The target is a papain fold toxin domain-containing protein from Capnocytophaga, possibly just one domain of it: MLYNRFRYYAPETGLYISQDPIGLAGNNPNFYAYVFDSNIQVDVFGLDCNTIEKVRELVDKIPDEDKAIFKCKDFAEKLKSLMKEAGITGKHIQIQNVIAPNIISKKNGIIGKNKFHEAIEIDSIVFDNLEAKGVKLDDWLDDIDFHFNNKYKTQYINILEW

The starting design is a helical minibinder of 83 residues: DEELLEDVREYFQVYLRGAIEEFRRALKEGEDPKELIEETKEDFEEFKESLAEFFKDDQEIFEKVKAILEEKERKFLEIAAQQ

Predicted starting complex, target first:
């Protein structure tokens, strides 16, 4: 469970402040996002399995050109739109590196030409332009939020639920 | 401190590897190496600006971190010039 890997950015210091899952809920105006969301994942009688397969069918409707490198926003927006039309809820994850001009993946090198990378998450499975069939959230974070980014809090992770 | 600078050196090495891989990928697709080099140099300048803000409260550390990044930028330019 990777709920403690989400962080908040403090722009005045350039350093990521410690996460606080809703302990500052009354004081979370600008820099806090969801840190723990295990309560959202509900596996009741196989619904998650069917839902993931439905999401994969939606992914098959996305053109291959939107699954290419540097297409993270196009892919995520199209998948989110298709999921909304199908009545499927999820999370839109946005990662921003606060020091590097690009997002770096250990697996794929430079994957974002701006400071951002985006993906869609549902039931701890992440779908992005490079992992269009889905990958475990833990593995996706280990690839993109790797040792330096995690240790020195150099990435801001924002989650937008629908 | 010395641990931070070691971690920075490793991080910037990962970045350099990514920049070289992207440069080679774009060349293979027929993109203009002069334009690629200029874009990468702009990225290194942006990187230095962001690091200045990130380390604004410790100018000595910033200068050391910047020197490491400039070392990696020089290495990128050497490799790109061999193309």
């Amino acid at each position: 469970m990777l709920y403690n890997r989400f962080r908040y950015y403090a722009p005045e210091t350039g350093l990521y402040i410690s996460q606080d899952p809703i302990g500052l809920a009354g004081n979370n105006p600008n820099f806090y996002a969801y840190v723990f969301d295990s309560n959202i994942q509900v596996d009741v009688f196989g619904l998650d399995c069917n839902t993931i397969e439905k999401v994969r069918e939606l992914v098959d409707k996305i053109p291959d050109e939107d699954k290419a490198i540097f297409k993270c926003k196009d892919f995520a927006e199209k998948l989110k739109s298709l999921m909304k039309e199908a009545g499927i809820t999820g999370k839109h994850i946005q990662i921003q590196n606060v020091i590097a001009p690009n997002i770096i993946s250990k697996k794929n090198g430079i994957i974002g030409k701006n400071k951002f990378h985006e993906a869609i998450e549902i039931d701890s499975i992440v779908f992005d332009n490079l992992e269009a069939k889905g990958v475990k959230l833990d593995d996706w974070l280990d690839d993109i939020d790797f040792h330096f980014n995690n240790k020195y809090k150099t990435q801001y992770i924002n989650i937008l639920e629908w | 401190d010395e641990e931070l600078l070691e971690d920075v050196r490793e991080y910037f090495q990962v970045y350099l590897r990514g920049a070289i891989e992207e440069f080679r990928r774009a060349l293979k697709e027929g993109e203009d190496p002069k334009e690629l080099i200029e874009e990468t140099k702009e990225d290194f300048e942006e990187f230095k600006e962001s690091l200045a803000e990130f380390f604004k409260d410790d100018q000595e550390i910033f200068e050391k971190v910047k020197a490491i990044l400039e070392e990696k930028e020089r290495k990128f330019l050497e490799i790109a010039a061999q193309q």

The target site consists mostly of loops, which present the hydrophobic I99, P101, I104, I110 and F146 and the positive K113 and K115. A helical stretch adds F148, N149, K151 and Y152. The binder meets this surface with its first two helices.

Every structure and binding outcome here is computed, not measured. Each candidate adds mutations to the incumbent, the best design so far, and is compared with it. Mutations always refer to the binder.

What is the binding consequence of D7I with G18M? In the first helix, D7 touches the target's F148, forms a salt bridge with K151 and hydrogen-bonds to Y152. G18 grazes target G109 and I110.

Prediction: Greatly reduced binding. I7 still touches both aromatic rings but cannot make either polar bond, a likely cost. M18 reaches G109 and I110, though its bulk may also be a problem.

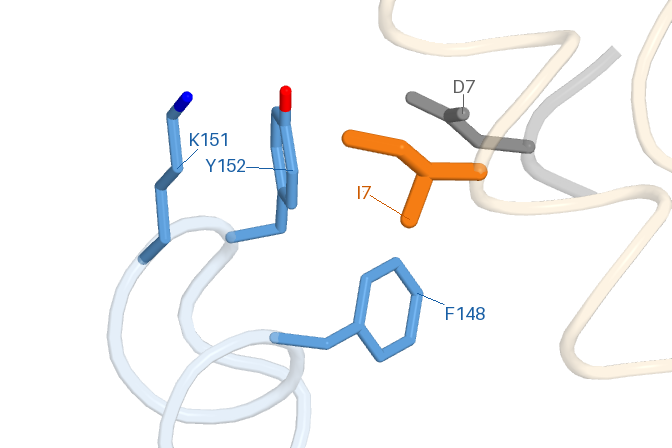
D7I beside target F148, K151 and Y152, with the old side chain gray, the new one orange and target residues blue. The close-ups each come from a single predicted structure, whose polar contacts are dashed; some don't hold up in repeat predictions, and the text doesn't count them.

Gain, loss or no change from Y11F, V14T and F54I? Y11 lies among the target's I99, I104, F146 and F148 and hydrogen-bonds to N97 and N149. V14 touches target F146, while F54, in the second helix, rests against target I99 and T154.

Prediction: A large loss. The binder finds no reliable placement, so its contacts cannot be read. Three residues at hydrophobic patches change together, and none can be singled out.

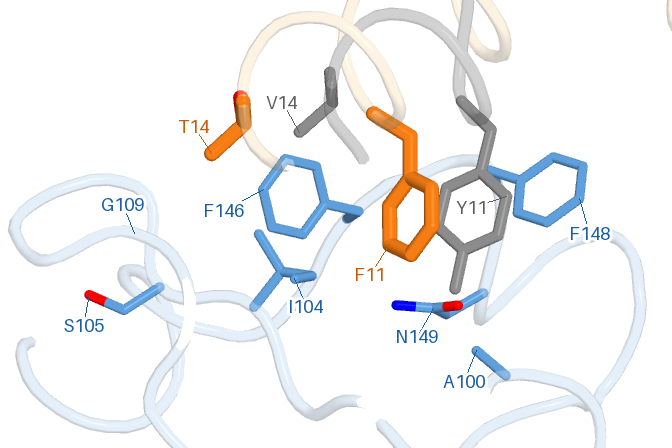
Y11F and V14T, with target residues including I104, F146, F148 and N149.

E3W with F54M: keep or toss? E3 forms a salt bridge with target K151, and F54 covers target I99 and T154.

Prediction: Toss; binding worsens. W3 finds no lasting partner, and M54 moves to target Y152. The binder's D7 also loses its bonds to K151 and Y152. Leaving that lysine without either acid probably hurts.

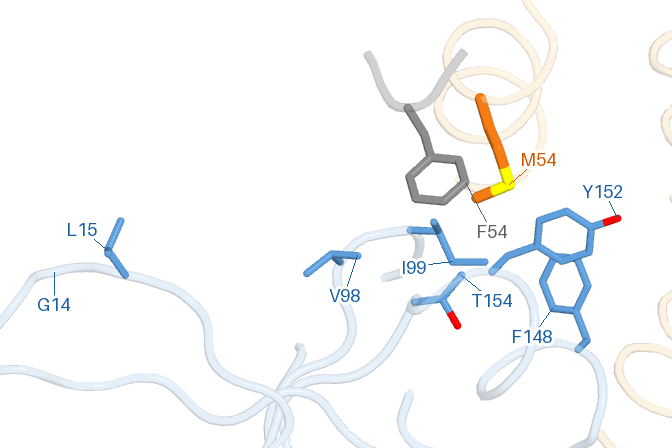
F54M, with target residues including I99, Y152 and T154.

Does the binder attach better after E22Q and L51G? E22, in the first helix, touches target F70. L51, in the second, touches target I99.

Prediction: No, it attaches far less well. Q22 only skims target F70, I110 and K113, G51 loses contact, and the binder shifts. Glycine removes a hydrophobic side chain and tends to loosen helices, although the lost charge at 22 may matter too.

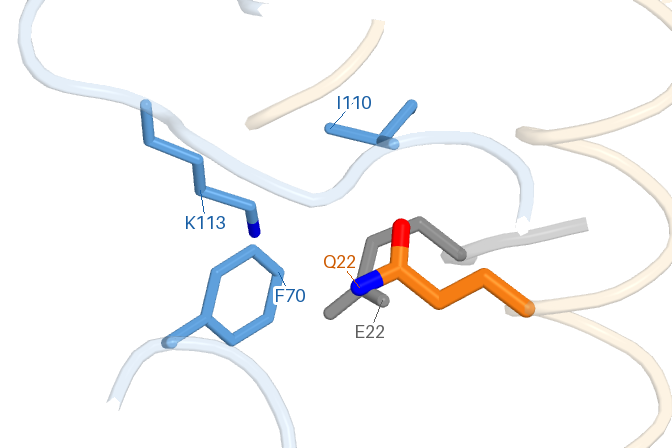
E22Q with target F70, I110 and K113.

How does Y15K with K56R stack up against the incumbent? Y15 sits against target P101, N102, I104 and I110 and hydrogen-bonds to N102. K56, in a binder loop, has no regular partner on the target.

Prediction: Far behind it. No dependable binding arrangement emerges. The likelier cause is Y15K, which swaps a broad ring for a flexible, charged chain in a largely hydrophobic spot.

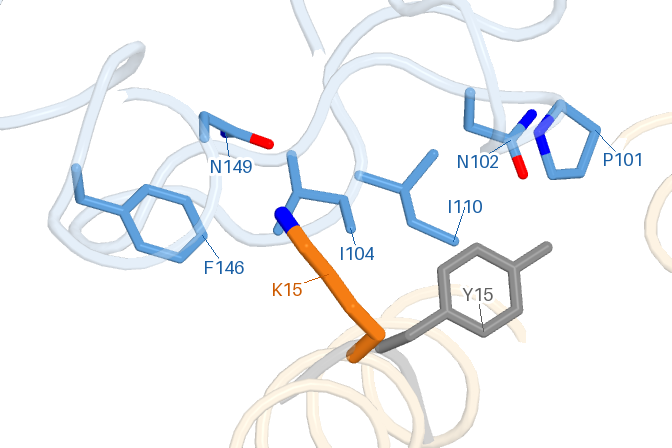
Y15K laid onto the earlier design's pose, with target residues including P101, N102, I104 and I110.

If we introduce G18A and F47T, does binding go down? G18 only brushes target G109 and I110, whereas F47, in the second helix, spans target I99, A100 and P101.

Prediction: No, it goes up, and this candidate becomes the incumbent. A18 settles against G109 and I110, T47 touches only A100, and the binder's E22 reaches target K113. Alanine plausibly fills a small gap and steadies the helix, but the mutations are not tested apart. The gain comes even though the binder's Y11 loses both hydrogen bonds.

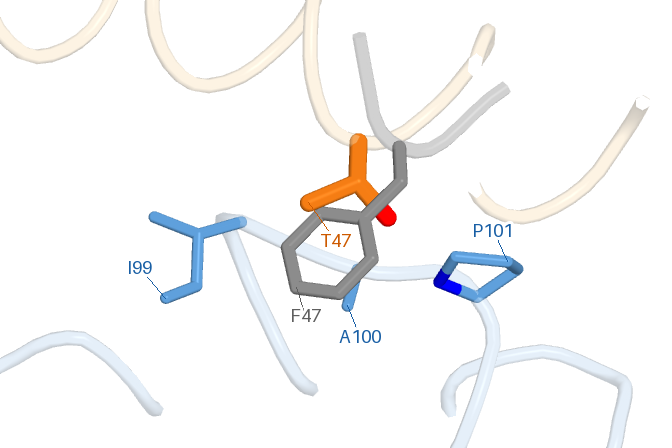
F47T with target I99, A100 and P101.

What do L4N and A19V do to binding? Both lie in the first helix, where L4 leans on target Y152 and A19 just reaches target I110.

Prediction: Reduced binding. N4 hydrogen-bonds to target K151 instead, and V19 gets no better hold on I110. An exposed hydrogen bond may be poor payment for leucine's cover of an aromatic ring.

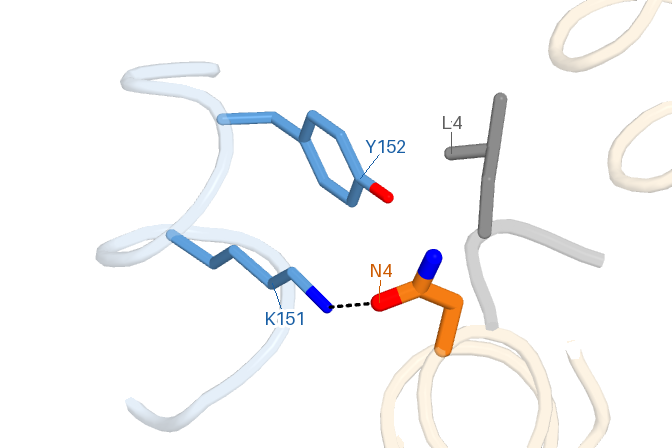
L4N with target K151 and Y152.

Gain, loss or no change from V14H, A19Q and A26Q? Along the first helix, V14 touches target F146, A19 grazes target I110, and A26 makes no lasting contact.

Prediction: A gain, so all three join the incumbent. H14 keeps the contact with F146, Q19 lies against I110, and Q26 brushes target K113. Longer side chains may bridge the gap to these loops better, though the credit belongs to the set.

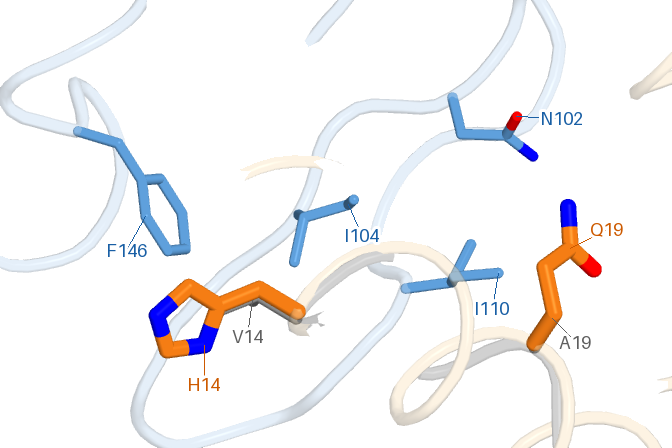
V14H and A19Q with target N102, I104, I110 and F146.

L4M with S50G: keep or toss? L4 touches target Y152, and S50, in the second helix, touches target I99.

Prediction: Toss; binding worsens. M4 preserves the contact with Y152, but G50 scarcely reaches I99. Lost contact and a more flexible helix make the glycine a reasonable suspect.

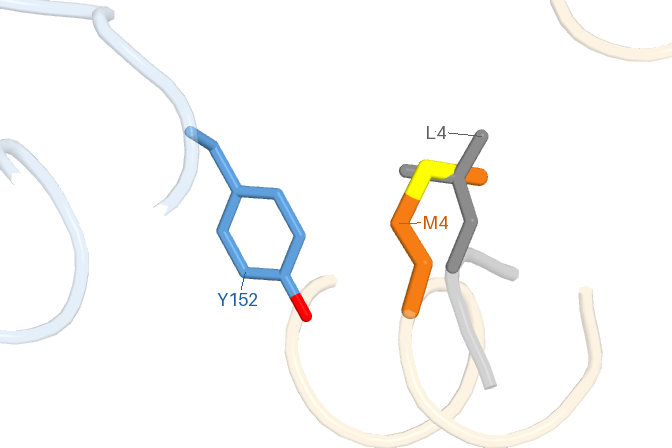
L4M with target Y152.

Does the binder attach better after D7E, E22N and D43S? D7 bonds to target K151 and Y152. E22 now touches target I110 and forms a salt bridge with K113. D43, in the second helix, touches target P101 and hydrogen-bonds to N102.

Prediction: No, it attaches less well. E7 retains both bonds and adds one to target H147, but leaves F148. N22 loses the salt bridge, and S43 hardly reaches its partners. Removing two acids probably costs more than the binder recovers when its E39 pairs with K113.

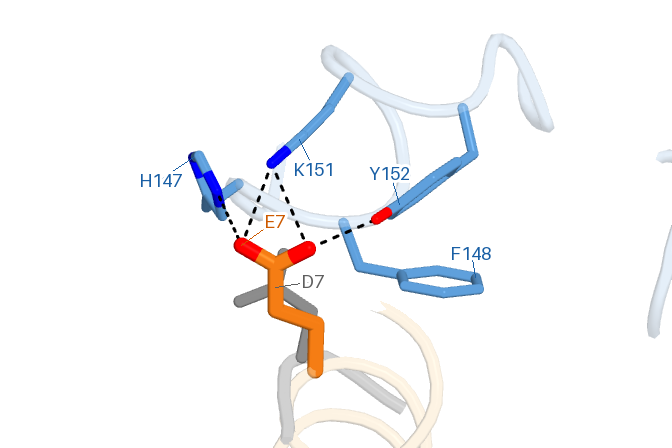
D7E with target H147, F148, K151 and Y152.

Where does E21D with F54N stand against the incumbent? E21, in the first helix, skims target G109, while F54 rests on target I99 and T154.

Prediction: Far behind it. Neither new residue holds a contact, and the binder shifts, parting its Y11 from target F146 and its Y15 from target I104. This suggests that the phenylalanine helps position the whole interface.

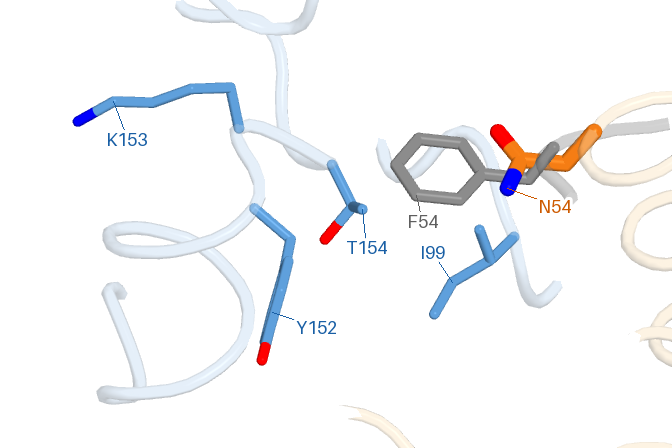
F54N with target I99, Y152, K153 and T154.

Does binding go down with L4M and T40A? L4 touches target Y152, while T40, in the second helix, has no steady partner on the target.

Prediction: Yes, it drops. M4 still meets Y152, and A40 stays clear of the target. Elsewhere, the binder's Y11 loses target F146 but regains a hydrogen bond to N97. Contacts at the mutated positions do not explain the decline.

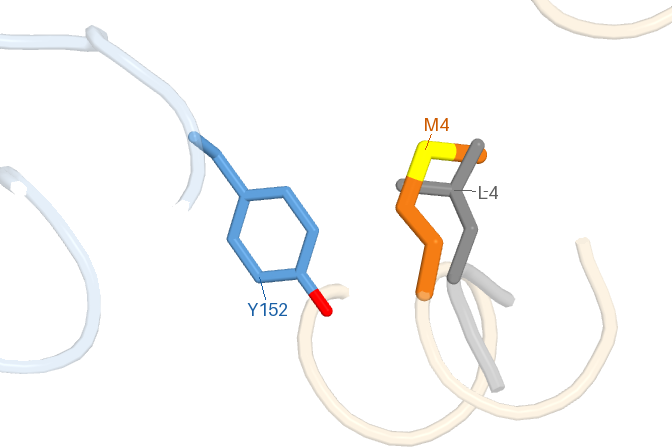
L4M beside target Y152.

What follows for binding from L4M, E21M and I61L? L4 lies against target Y152, E21 grazes target G109, and I61, in the third helix, makes no regular target contact.

Prediction: Essentially unaltered binding, and the incumbent stays. M4 keeps Y152, M21 meets target N108 and G109, and L61 remains off the interface. Methionine at 4 may be tolerable, or it may carry a cost that the added contacts offset.

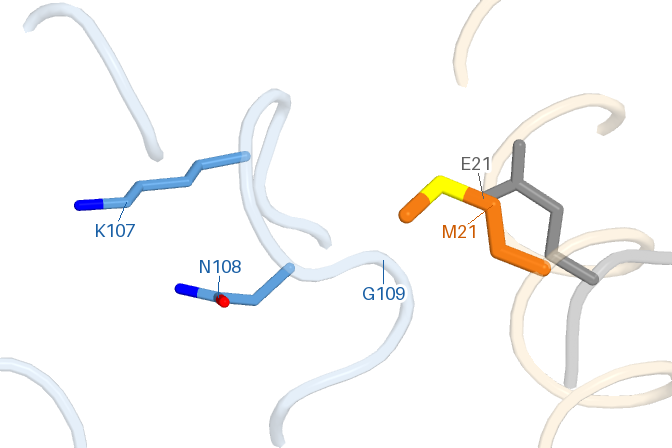
E21M with target K107, N108 and G109.

Gain, loss or no change from Q19A, D43G and T47F? Q19 touches target I110, D43 engages target P101 and N102, and T47 touches target A100.

Prediction: A loss. F47 again spans target I99, A100 and P101, but A19 and G43 retain only faint contacts, and the hydrogen bond from 43 to N102 disappears. The restored ring apparently cannot compensate for two shortened side chains.

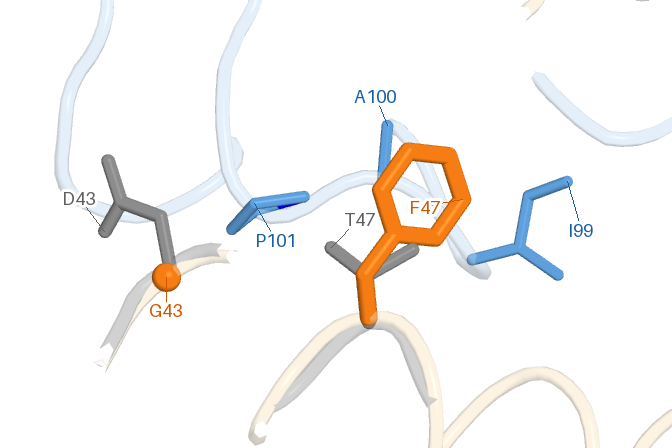
T47F and D43G with target I99, A100 and P101, the old binder laid onto the new pose.

F12Y with E22R: keep or toss? F12, in the first helix, just reaches target I99. E22 touches target I110 and pairs with K113.

Prediction: Toss; binding worsens sharply. Y12 remains marginal, while R22 keeps I110 but puts a positive charge beside K113. Turning attraction into repulsion is the likely cause. The binder's V8 and Y11 also lose target F148 and F146, respectively.

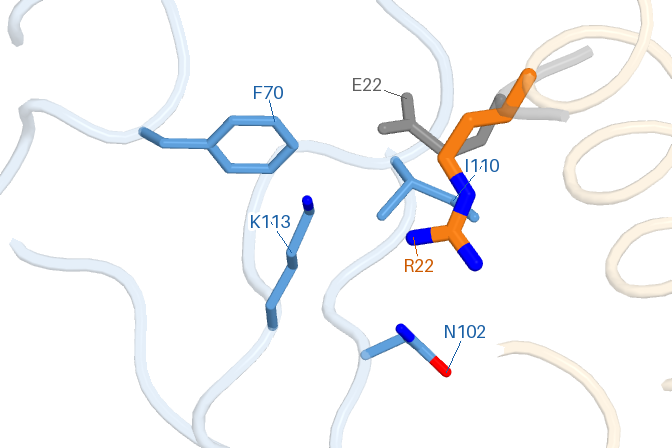
E22R with target F70, N102, I110 and K113.

Does the binder attach better after E22Q, E46K and F54N? E22 pairs with target K113. E46, in the second helix, touches target P101 and pairs with K115. F54 covers target I99 and T154.

Prediction: No, it attaches far less well. Q22 hydrogen-bonds to the backbone of target I110 and K46 still touches P101, but both salt bridges vanish. N54 only brushes target V98 and I99, and the binder shifts. Losing charge pairs and a hydrophobic anchor together probably unseats it.

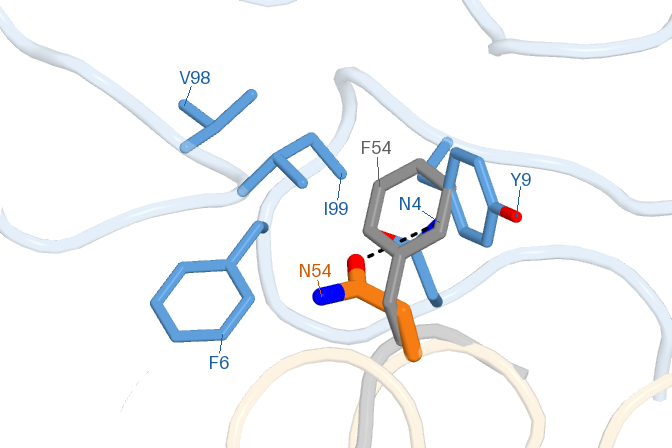
F54N with target residues including V98 and I99, the old binder laid onto the new pose.

How does the candidate with D7A, E46A and F54L compare with the incumbent? D7 bonds to target K151 and Y152, E46 pairs with target K115, and F54 touches target I99 and T154.

Prediction: Far behind it. The binder has no trustworthy position on the target. Alanine cannot form either salt bridge, and leucine lacks phenylalanine's flat surface, so any of the three could contribute.

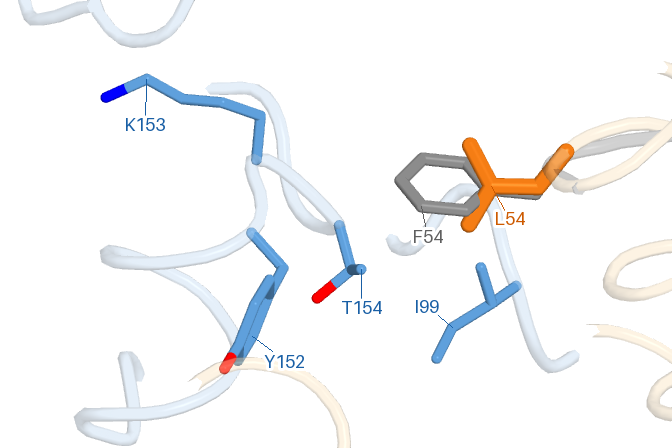
F54L laid onto the earlier design's pose, with target I99, Y152, K153 and T154.

The best design overall carries V14H, G18A, A19Q, A26Q and F47T: DEELLEDVREYFQHYLRAQIEEFRRQLKEGEDPKELIEETKEDFEETKESLAEFFKDDQEIFEKVKAILEEKERKFLEIAAQQ

It is predicted to bind far better than the start, with a confidently modelled interface.

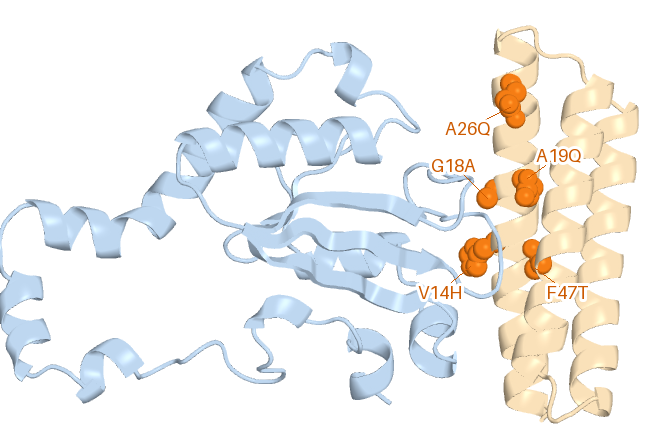
The whole final complex, with the target pale blue, the binder pale orange and side chains that differ from the start as orange spheres.

So what does this target want? Since every candidate changes several residues, each preference is an inference. The predictions favor aromatic binder residues at the hydrophobic patches: Y11 against target F146 and F148, Y15 against N102 and I104, and F54 against I99 and T154. Every candidate that replaces F54 falls behind, even with another hydrophobic side chain. Around these, the binder's L4 covers target Y152, V8 meets F148, and S50 and L51 meet I99.

The predictions also favor acids facing the target's lysines: binder E3 and D7 for K151, E22 for K113 and E46 for K115, with D43 hydrogen-bonding to N102. Favored as sets are a small alanine at binder position 18 with threonine at 47, and histidine at 14 with glutamines at 19 and 26. The changes to avoid are neutralizing or reversing those acids, removing the anchoring rings, and putting glycine on the binding face of the second helix.